A minibinder against the chromophore lyase CpcS/CpeS

The starting design was a 66-residue minibinder whose three helices lay against the beta strands and neighboring loops of the chromophore lyase CpcS/CpeS from Synechococcales.

Target sequence: MGASQPGSAVTGSSPSFPPTTLPAFLELCAGQWMGLRSQFSTSPTPETAPPDSSTSGPGDDDAWHSSERGDVVVSFEPSRSPATLGSLLVTAPTGTSQRLVFQVDGRLSEEDGSAGTQPQTPLLGHLIGHWQLWTDGSLELSGERGGRQWKERIWFTKPNLRLRSRVEHNADDSAASAYFCSEIRRVSAA

Starting binder sequence: GLLEYFVKHIRTYVENARKKNLAIDGLDDTDDEKEIEDFVRTIATSGLKMVIPQLGEEELEKMIAQ

Predicted complex (target, then binder):
Amino acid sequence: MGASQPGSAVTGSSPSFPPTTLPAFLELCAGQWMGLRSQFSTSPTPETAPPDSSTSGPGDDDAWHSSERGDVVVSFEPSRSPATLGSLLVTAPTGTSQRLVFQVDGRLSEEDGSAGTQPQTPLLGHLIGHWQLWTDGSLELSGERGGRQWKERIWFTKPNLRLRSRVEHNADDSAASAYFCSEIRRVSAA
Amino acid sequence: GLLEYFVKHIRTYVENARKKNLAIDGLDDTDDEKEIEDFVRTIATSGLKMVIPQLGEEELEKMIAQ
Repeated sequence: MGASQPGSAVTGSSPSFPPTTLPAFLELCAGQWMGLRSQFSTSPTPETAPPDSSTSGPGDDDAWHSSERGDVVVSFEPSRSPATLGSLLVTAPTGTSQRLVFQVDGRLSEEDGSAGTQPQTPLLGHLIGHWQLWTDGSLELSGERGGRQWKERIWFTKPNLRLRSRVEHNADDSAASAYFCSEIRRVSAA
Repeated sequence: GLLEYFVKHIRTYVENARKKNLAIDGLDDTDDEKEIEDFVRTIATSGLKMVIPQLGEEELEKMIAQ
């Protein structure tokens, strides 16, 4: 039986930025985030890109940018099971909520965050994909929905400044859409 | 180019946050345009460096040019 490591000063280690474990990453995700999203796509469609906004110049004037305001609120829930590492309750500006459950084996599941759900038989919710925390400090989420493959990368350049990017590919591996989002955590002024 | 697209995005973001009196982590309360531009460029570079591995440089250029 291995002896403890007295004097290793484990509790005196440096601050946890950038986070190097998934629970620490998820804990840093909690907050109220103000974001700006820039969306790109390879071909506009009338249904997904209401066109009427700005007309104008060379591709820099964003026929497909969607400007949005409104905060995303994220709550971290520590794991209560050896099968999970934690969960995030994510509430969009529209009020829609979802719970993302991060399993130890790299699976990512989703539960409806609002009441009125079906019978609560599921322990882990609905499998939607996978997660991976990379050594560069970014969290990658990936999965497939409706024949499209999606990947999202999430990382922090500062503790209160988060960046996200998401790419979706069609079944033929062509890029269908992508976006980049920057988010500032609202902090109380002292 | 590619970096200019991300710079425009981040600059807009910084302007919006300042209008709302939000503290911006890593950018002091300053009117120094060079300091603000350096911050914006640093964050834009972080975004570009992360997006290129997801899409590839050629694909990103095509998507932004659309």

The binder's first helix ran over the target strands carrying L36, F180 and I184, and the loop after it passed the target's K158 and N160. The second helix crossed the target's W155, L163 and V167, while the third lay by its F40 and A175. All structures and binding effects described here were computed, and none was measured by experiment. Each design was made from, and compared with, the best one so far, called the baseline.

The first design changed T to G at position 12, in the binder's first helix, where threonine only grazed the target's L36. The edit was predicted to weaken binding greatly. Glycine still grazed L36, but the binder's Y13 lost its hold on the target's M34, and its I43 left the target's T157. Glycine favors helices poorly, so it may have loosened this one.

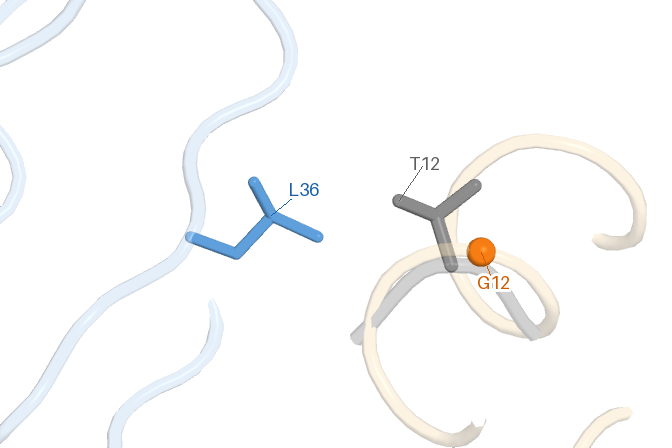
T to G at position 12 beside the target's L36, with the old side chain gray, the new one orange and target residues blue. Dashes in these pictures mark polar contacts in a single prediction; a bond that most other predictions lack is treated as absent in the text.

The next edit was D to E at position 25, in the binder's loop. Aspartate rested against the target's K158 and N160 and hydrogen-bonded to the backbone of N160. Binding was predicted to weaken. Glutamate kept the charge and the same contacts, which therefore did not explain the loss; its longer, more flexible chain may have fitted less well.

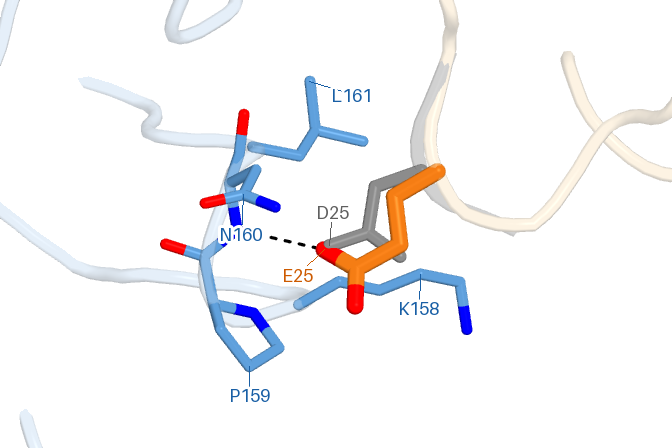
D to E at position 25, with the target's K158, P159, N160 and L161.

In the first helix, F to I at position 6 replaced a ring that lay against the target's F180. This was predicted to weaken binding severely, and the binder could no longer be placed reliably. A branched aliphatic side chain probably could not reproduce the broad contact between aromatic rings.

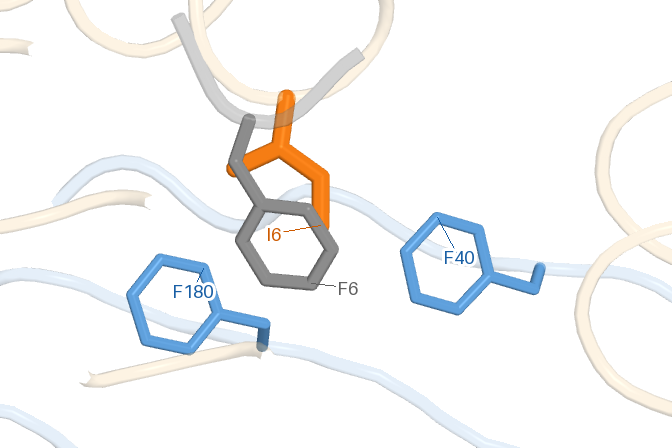
F to I at position 6, with the target's F40 and F180.

The binder's L55, in the second helix, touched the target's V167. With L to M at position 55, predicted binding weakened sharply. Methionine kept V167 and also reached the target's A175, so the contacts offered no explanation. A longer reach was not in itself an advantage.

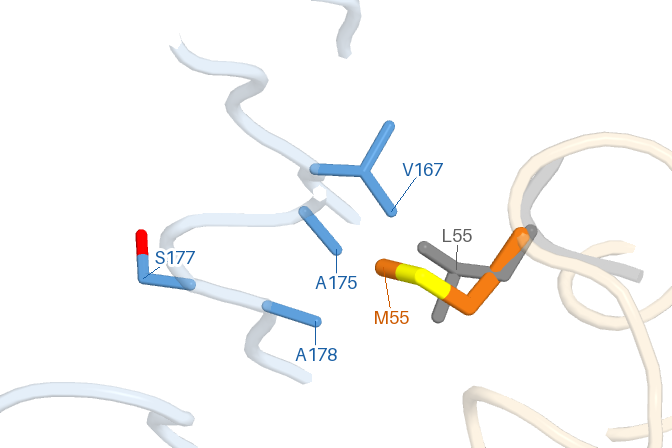
L to M at position 55, with the target's V167, A175, S177 and A178.

Another design made the edit D to R at position 25, replacing the aspartate beside the target's K158 and N160. It was predicted to weaken binding greatly and gave no dependable bound arrangement. A long, positive side chain was plausibly ill suited to a spot next to a lysine.

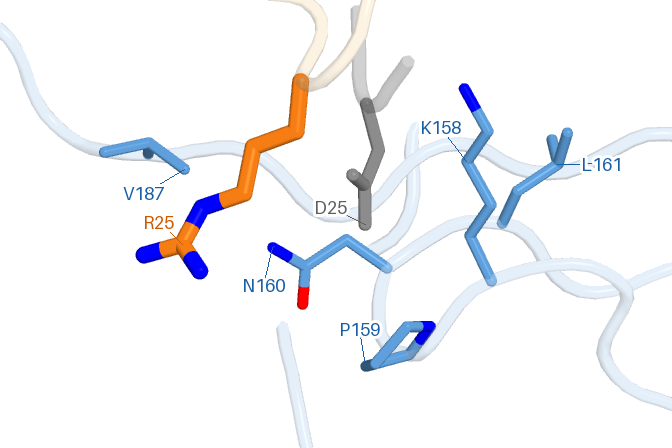
D to R at position 25, with the target's K158, P159, N160, L161 and V187.

The next design combined D to N at position 28 with I to T at position 43. The binder's D28, in the loop, had no lasting contact with the target, while its I43, in the second helix, touched the target's T157, L161 and L163. The pair was predicted to strengthen binding and became the baseline. N28 stayed clear of the target, and T43 touched only L163. A smaller, more polar residue may have sat more comfortably there, but this design alone could not apportion the gain.

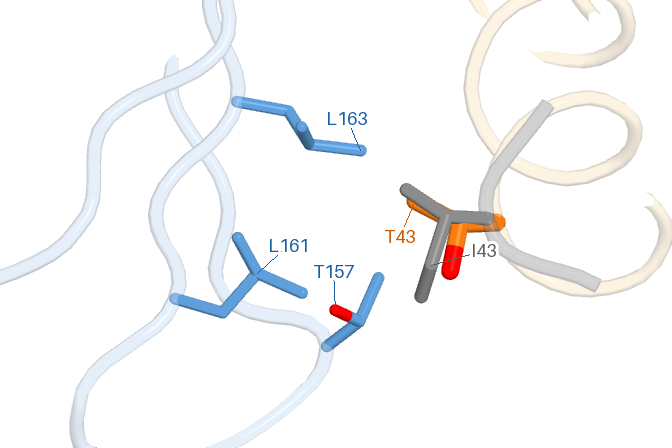
I to T at position 43, with the target's T157, L161 and L163.

F to Y at position 6 was then paired with I to G at position 10. Both original residues leaned on the target's F180 from the first helix. Binding was predicted to weaken drastically, and the binder's placement became uncertain. The added hydroxyl, the lost hydrophobic side chain or a less stable helix could each have been responsible.

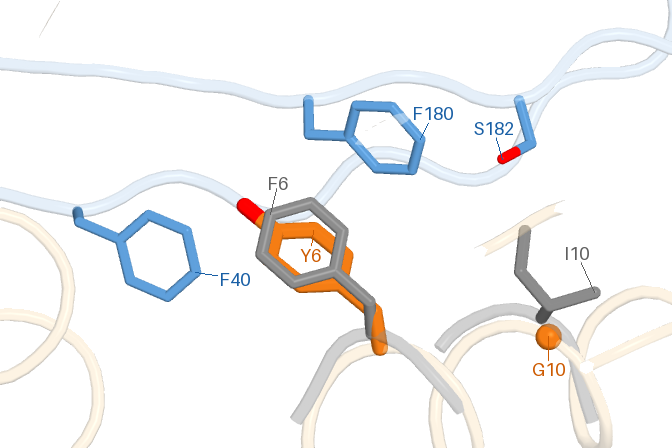
F to Y at position 6 and I to G at position 10, with the target's F40, F180 and S182.

D to N at position 25 came together with L to V at position 60. The aspartate adjoined the target's K158 and N160, and the leucine, in the third helix, touched the target's F40. The combination was predicted to weaken binding greatly, with no trustworthy structure for the complex. One edit removed a charge near a lysine and the other shortened a hydrophobic side chain, and their effects could not be separated.

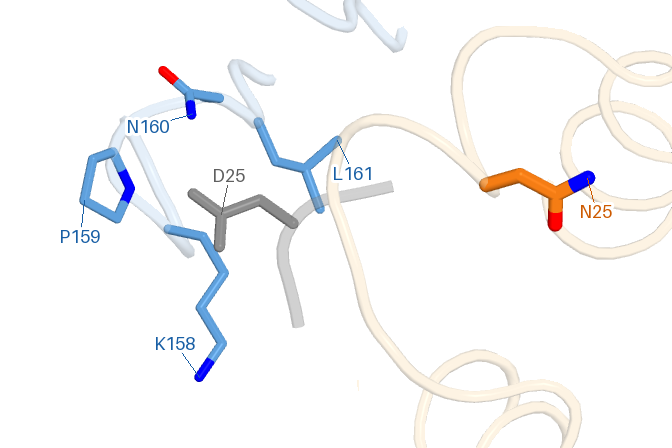
D to N at position 25, laid onto the earlier design's pose, with the target's K158, P159, N160 and L161.

Within the loop, D to W at position 25 was joined by G to D at position 26. The aspartate held its hydrogen bond to the target's N160, and the glycine brushed the target's K158. Predicted binding weakened by a wide margin. Tryptophan lay against the target's V187 instead, and D26 found no stable partner. The binder's T12, L22 and M63 also lost the target's L36, R186 and S177, respectively. Either the bulky ring or the loss of a flexible glycine may have shifted the binder.

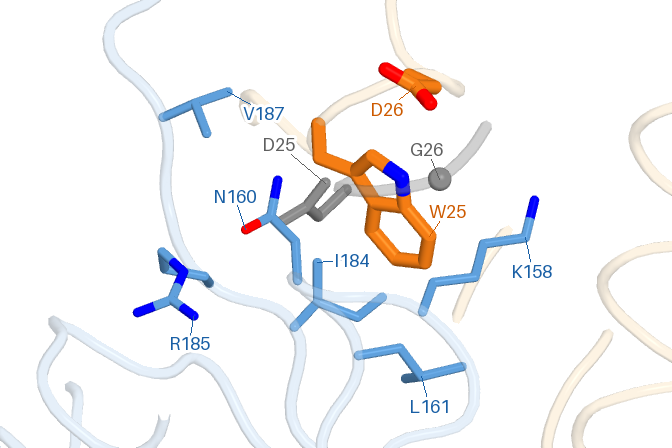
D to W at position 25 and G to D at position 26, with the old binder laid onto the new pose and the target's K158, N160, L161, I184, R185 and V187.

The edit T to I at position 43 replaced the threonine touching the target's L163 with the original residue, leaving the binder's N28 in place. This was predicted to weaken binding. Isoleucine reached the target's T157 as well as L163, but the binder's Y13 lost the target's G35. The comparison isolated a preference for threonine, perhaps because its smaller size let the helices settle better.

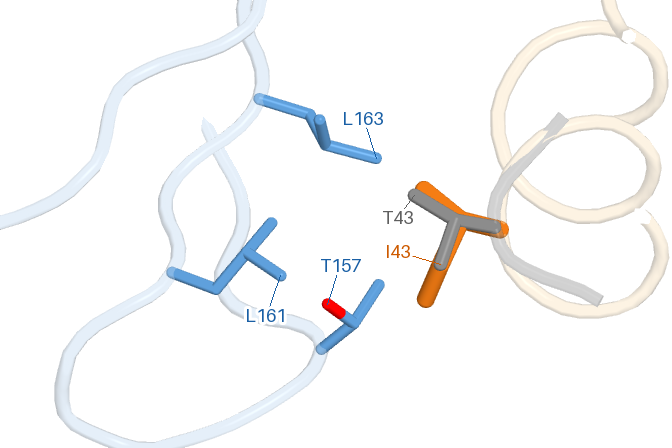
T to I at position 43, with the target's T157, L161 and L163.

Toward the end of the first helix, the binder's A17 lightly touched the target's M34 and I184. A to N at position 17 was predicted to weaken binding markedly, and no reliable docking emerged. A larger, polar side chain probably had little room between these hydrophobic residues, and asparagine also supports helices less well than alanine.

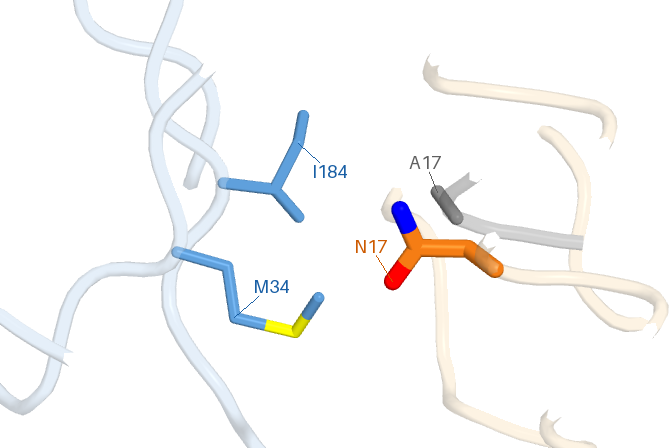
A to N at position 17, with the target's M34 and I184.

In the third helix, I to L at position 64 altered a residue that skimmed the target's F40. Predicted binding was essentially unchanged, and the baseline was kept. Leucine made fuller contact with F40, but either hydrophobic shape seemed adequate at this edge of the interface.

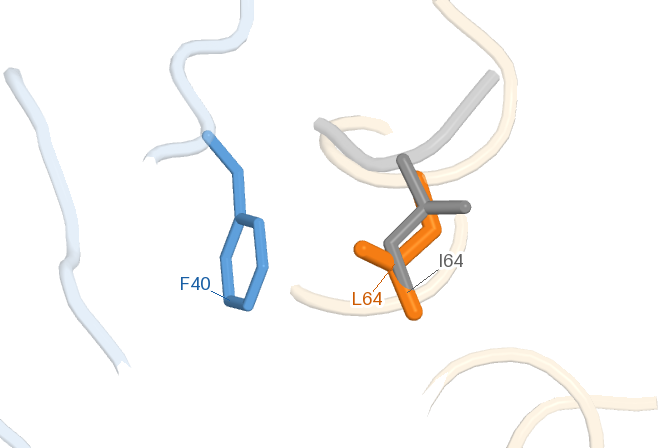
I to L at position 64, with the target's F40.

A further design paired D to E at position 25 with E to L at position 59. The aspartate lay by the target's K158 and N160, and the glutamate, in the third helix, touched the target's A175. Together they were predicted to weaken binding greatly. Both new residues kept those partners, but the binder's I10 left the target's F180 and its Q54 left V167. The binder's Y13 traded a hydrogen bond to the backbone of the target's M34 for one to that of E183, and gained L161. Glutamate at position 25 had been unfavorable on its own and probably contributed; the leucine's share was unclear.

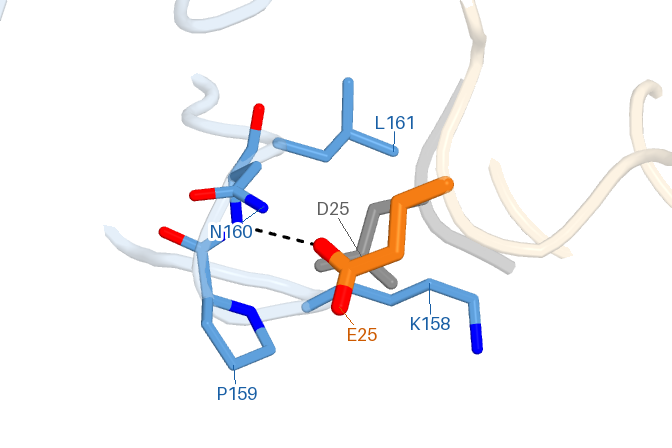
D to E at position 25, with the target's K158, P159, N160 and L161.

From the second helix, the binder's Q54 rested on the target's R153 and V167 and hydrogen-bonded to S165. Q to S at position 54 was predicted to weaken binding substantially. Serine only grazed R153 and S165, apparently too short to keep the hydrogen bond. New contacts from the binder's Y5 to the backbone of the target's Q39, and from its M50 to the target's D136, did not compensate.

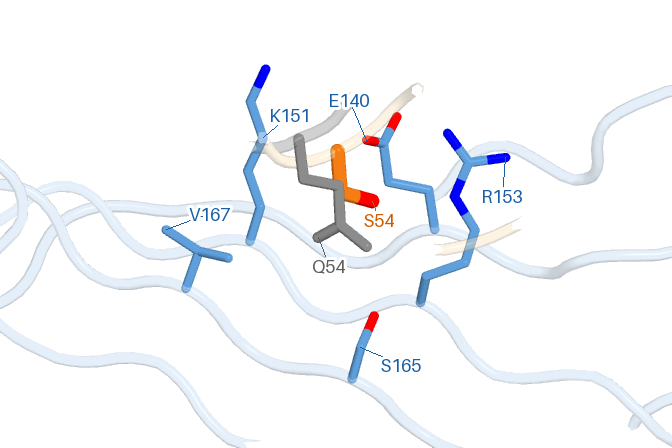
Q to S at position 54, with the target's E140, K151, R153, S165 and V167.

Y to F at position 5 removed the hydroxyl from a first-helix ring that touched the target's F40 and W64. Binding was predicted to stay about the same, so the edit was not carried forward. Phenylalanine touched the target's S38 and F40, and the binder's Y13 gained a hydrogen bond to the backbone of the target's E183. The hydroxyl at position 5 appeared dispensable.

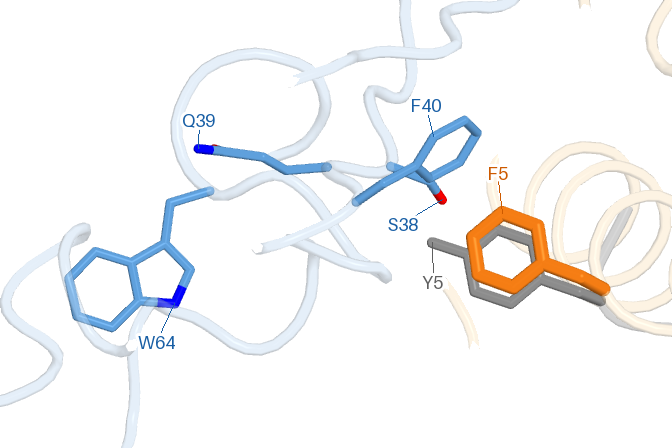
Y to F at position 5, with the target's S38, Q39, F40 and W64.

Farther along that helix came Y to F at position 13. Tyrosine lay among the target's M34, G35, L36, S182, E183 and I184, and hydrogen-bonded to the backbones of M34 and I184. The edit was predicted to strengthen binding, and this design became the baseline. Phenylalanine gave up those hydrogen bonds and the M34 contact, kept the other neighbors and gained the target's L161. Burying a hydroxyl means stripping it of water, and its hydrogen bonds may not have repaid that cost in this largely nonpolar hollow.

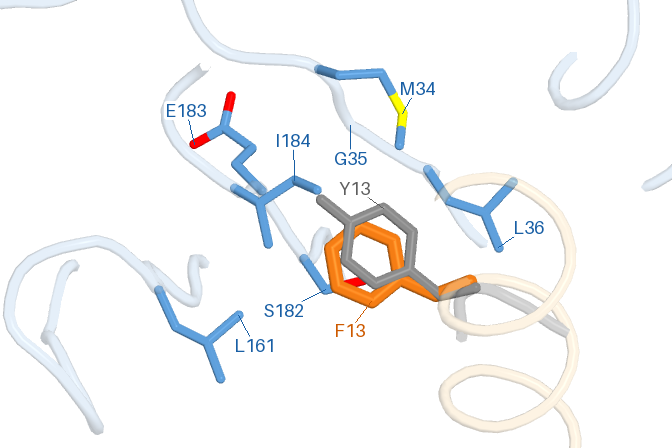
Y to F at position 13, with the target's M34, G35, L36, L161, S182, E183 and I184.

With E to V at position 59, the glutamate touching the target's A175 gave way to a short hydrophobic residue. Predicted binding hardly changed, and the baseline stood. Valine only brushed A175, and the binder's M63 lost the target's A178. The negative charge at position 59 seemed to contribute little.

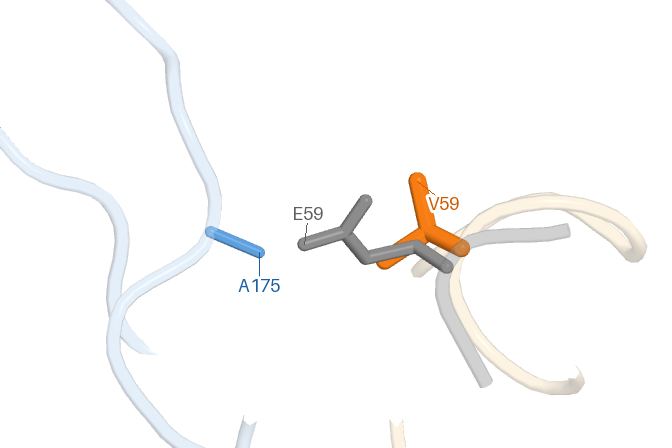
E to V at position 59, with the target's A175.

The binder's M63, in the third helix, lay between the target's F40, S41 and T42 on one side and A175, S177 and A178 on the other. M to Y at position 63 was predicted to weaken binding, and the edit was set aside. Tyrosine kept only the side with F40. Its rigid ring probably could not follow the gap as flexible methionine did.

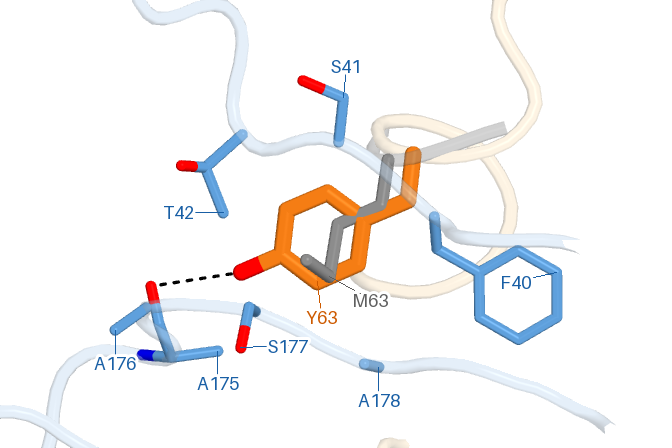
M to Y at position 63, with the target's F40, S41, T42, A175, A176, S177 and A178.

The best design overall carried D to N at position 28, I to T at position 43 and Y to F at position 13. Together these were predicted to strengthen binding greatly over the starting design, and the interface was modelled with confidence.

Final binder sequence: GLLEYFVKHIRTFVENARKKNLAIDGLNDTDDEKEIEDFVRTTATSGLKMVIPQLGEEELEKMIAQ

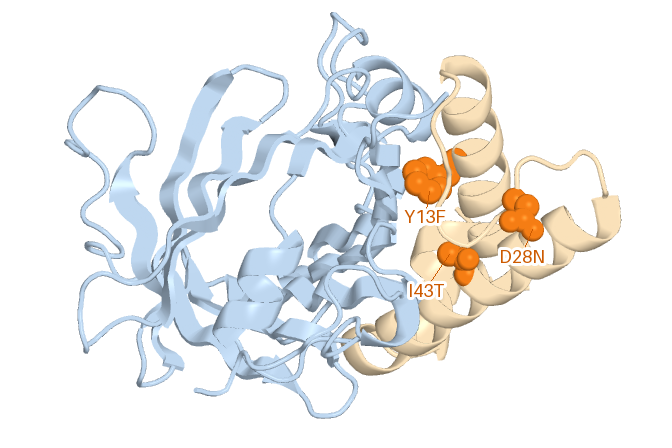
The whole final complex, with the target pale blue, the binder pale orange and side chains that differ from the start as orange spheres.

The predictions favored a binder that covered the target's strands with well-fitted hydrophobic side chains. In the first helix, that meant F6 with I10 against the target's F180, phenylalanine at position 13 between the target's L36, L161 and I184, and a small alanine at position 17. In the second helix, threonine was preferred at position 43 beside the target's L163, and leucine at position 55 beside V167. In the third, flexible M63 bridged the target's F40 and A175 regions.

The favored polar residues were the binder's D25, short and acidic beside the target's K158 and N160, and its Q54, long enough to hydrogen-bond to the target's S165. The binder's H9 also hydrogen-bonded to the target's S38 and S182, and its S46 to W155, though neither position was varied. Positions 5, 59 and 64 tolerated modest edits. The predictions argued against glycine in the first helix, replacing D25, shortening Q54, and putting longer or bulkier side chains at positions 17, 43, 55 and 63, even where these reached more of the target.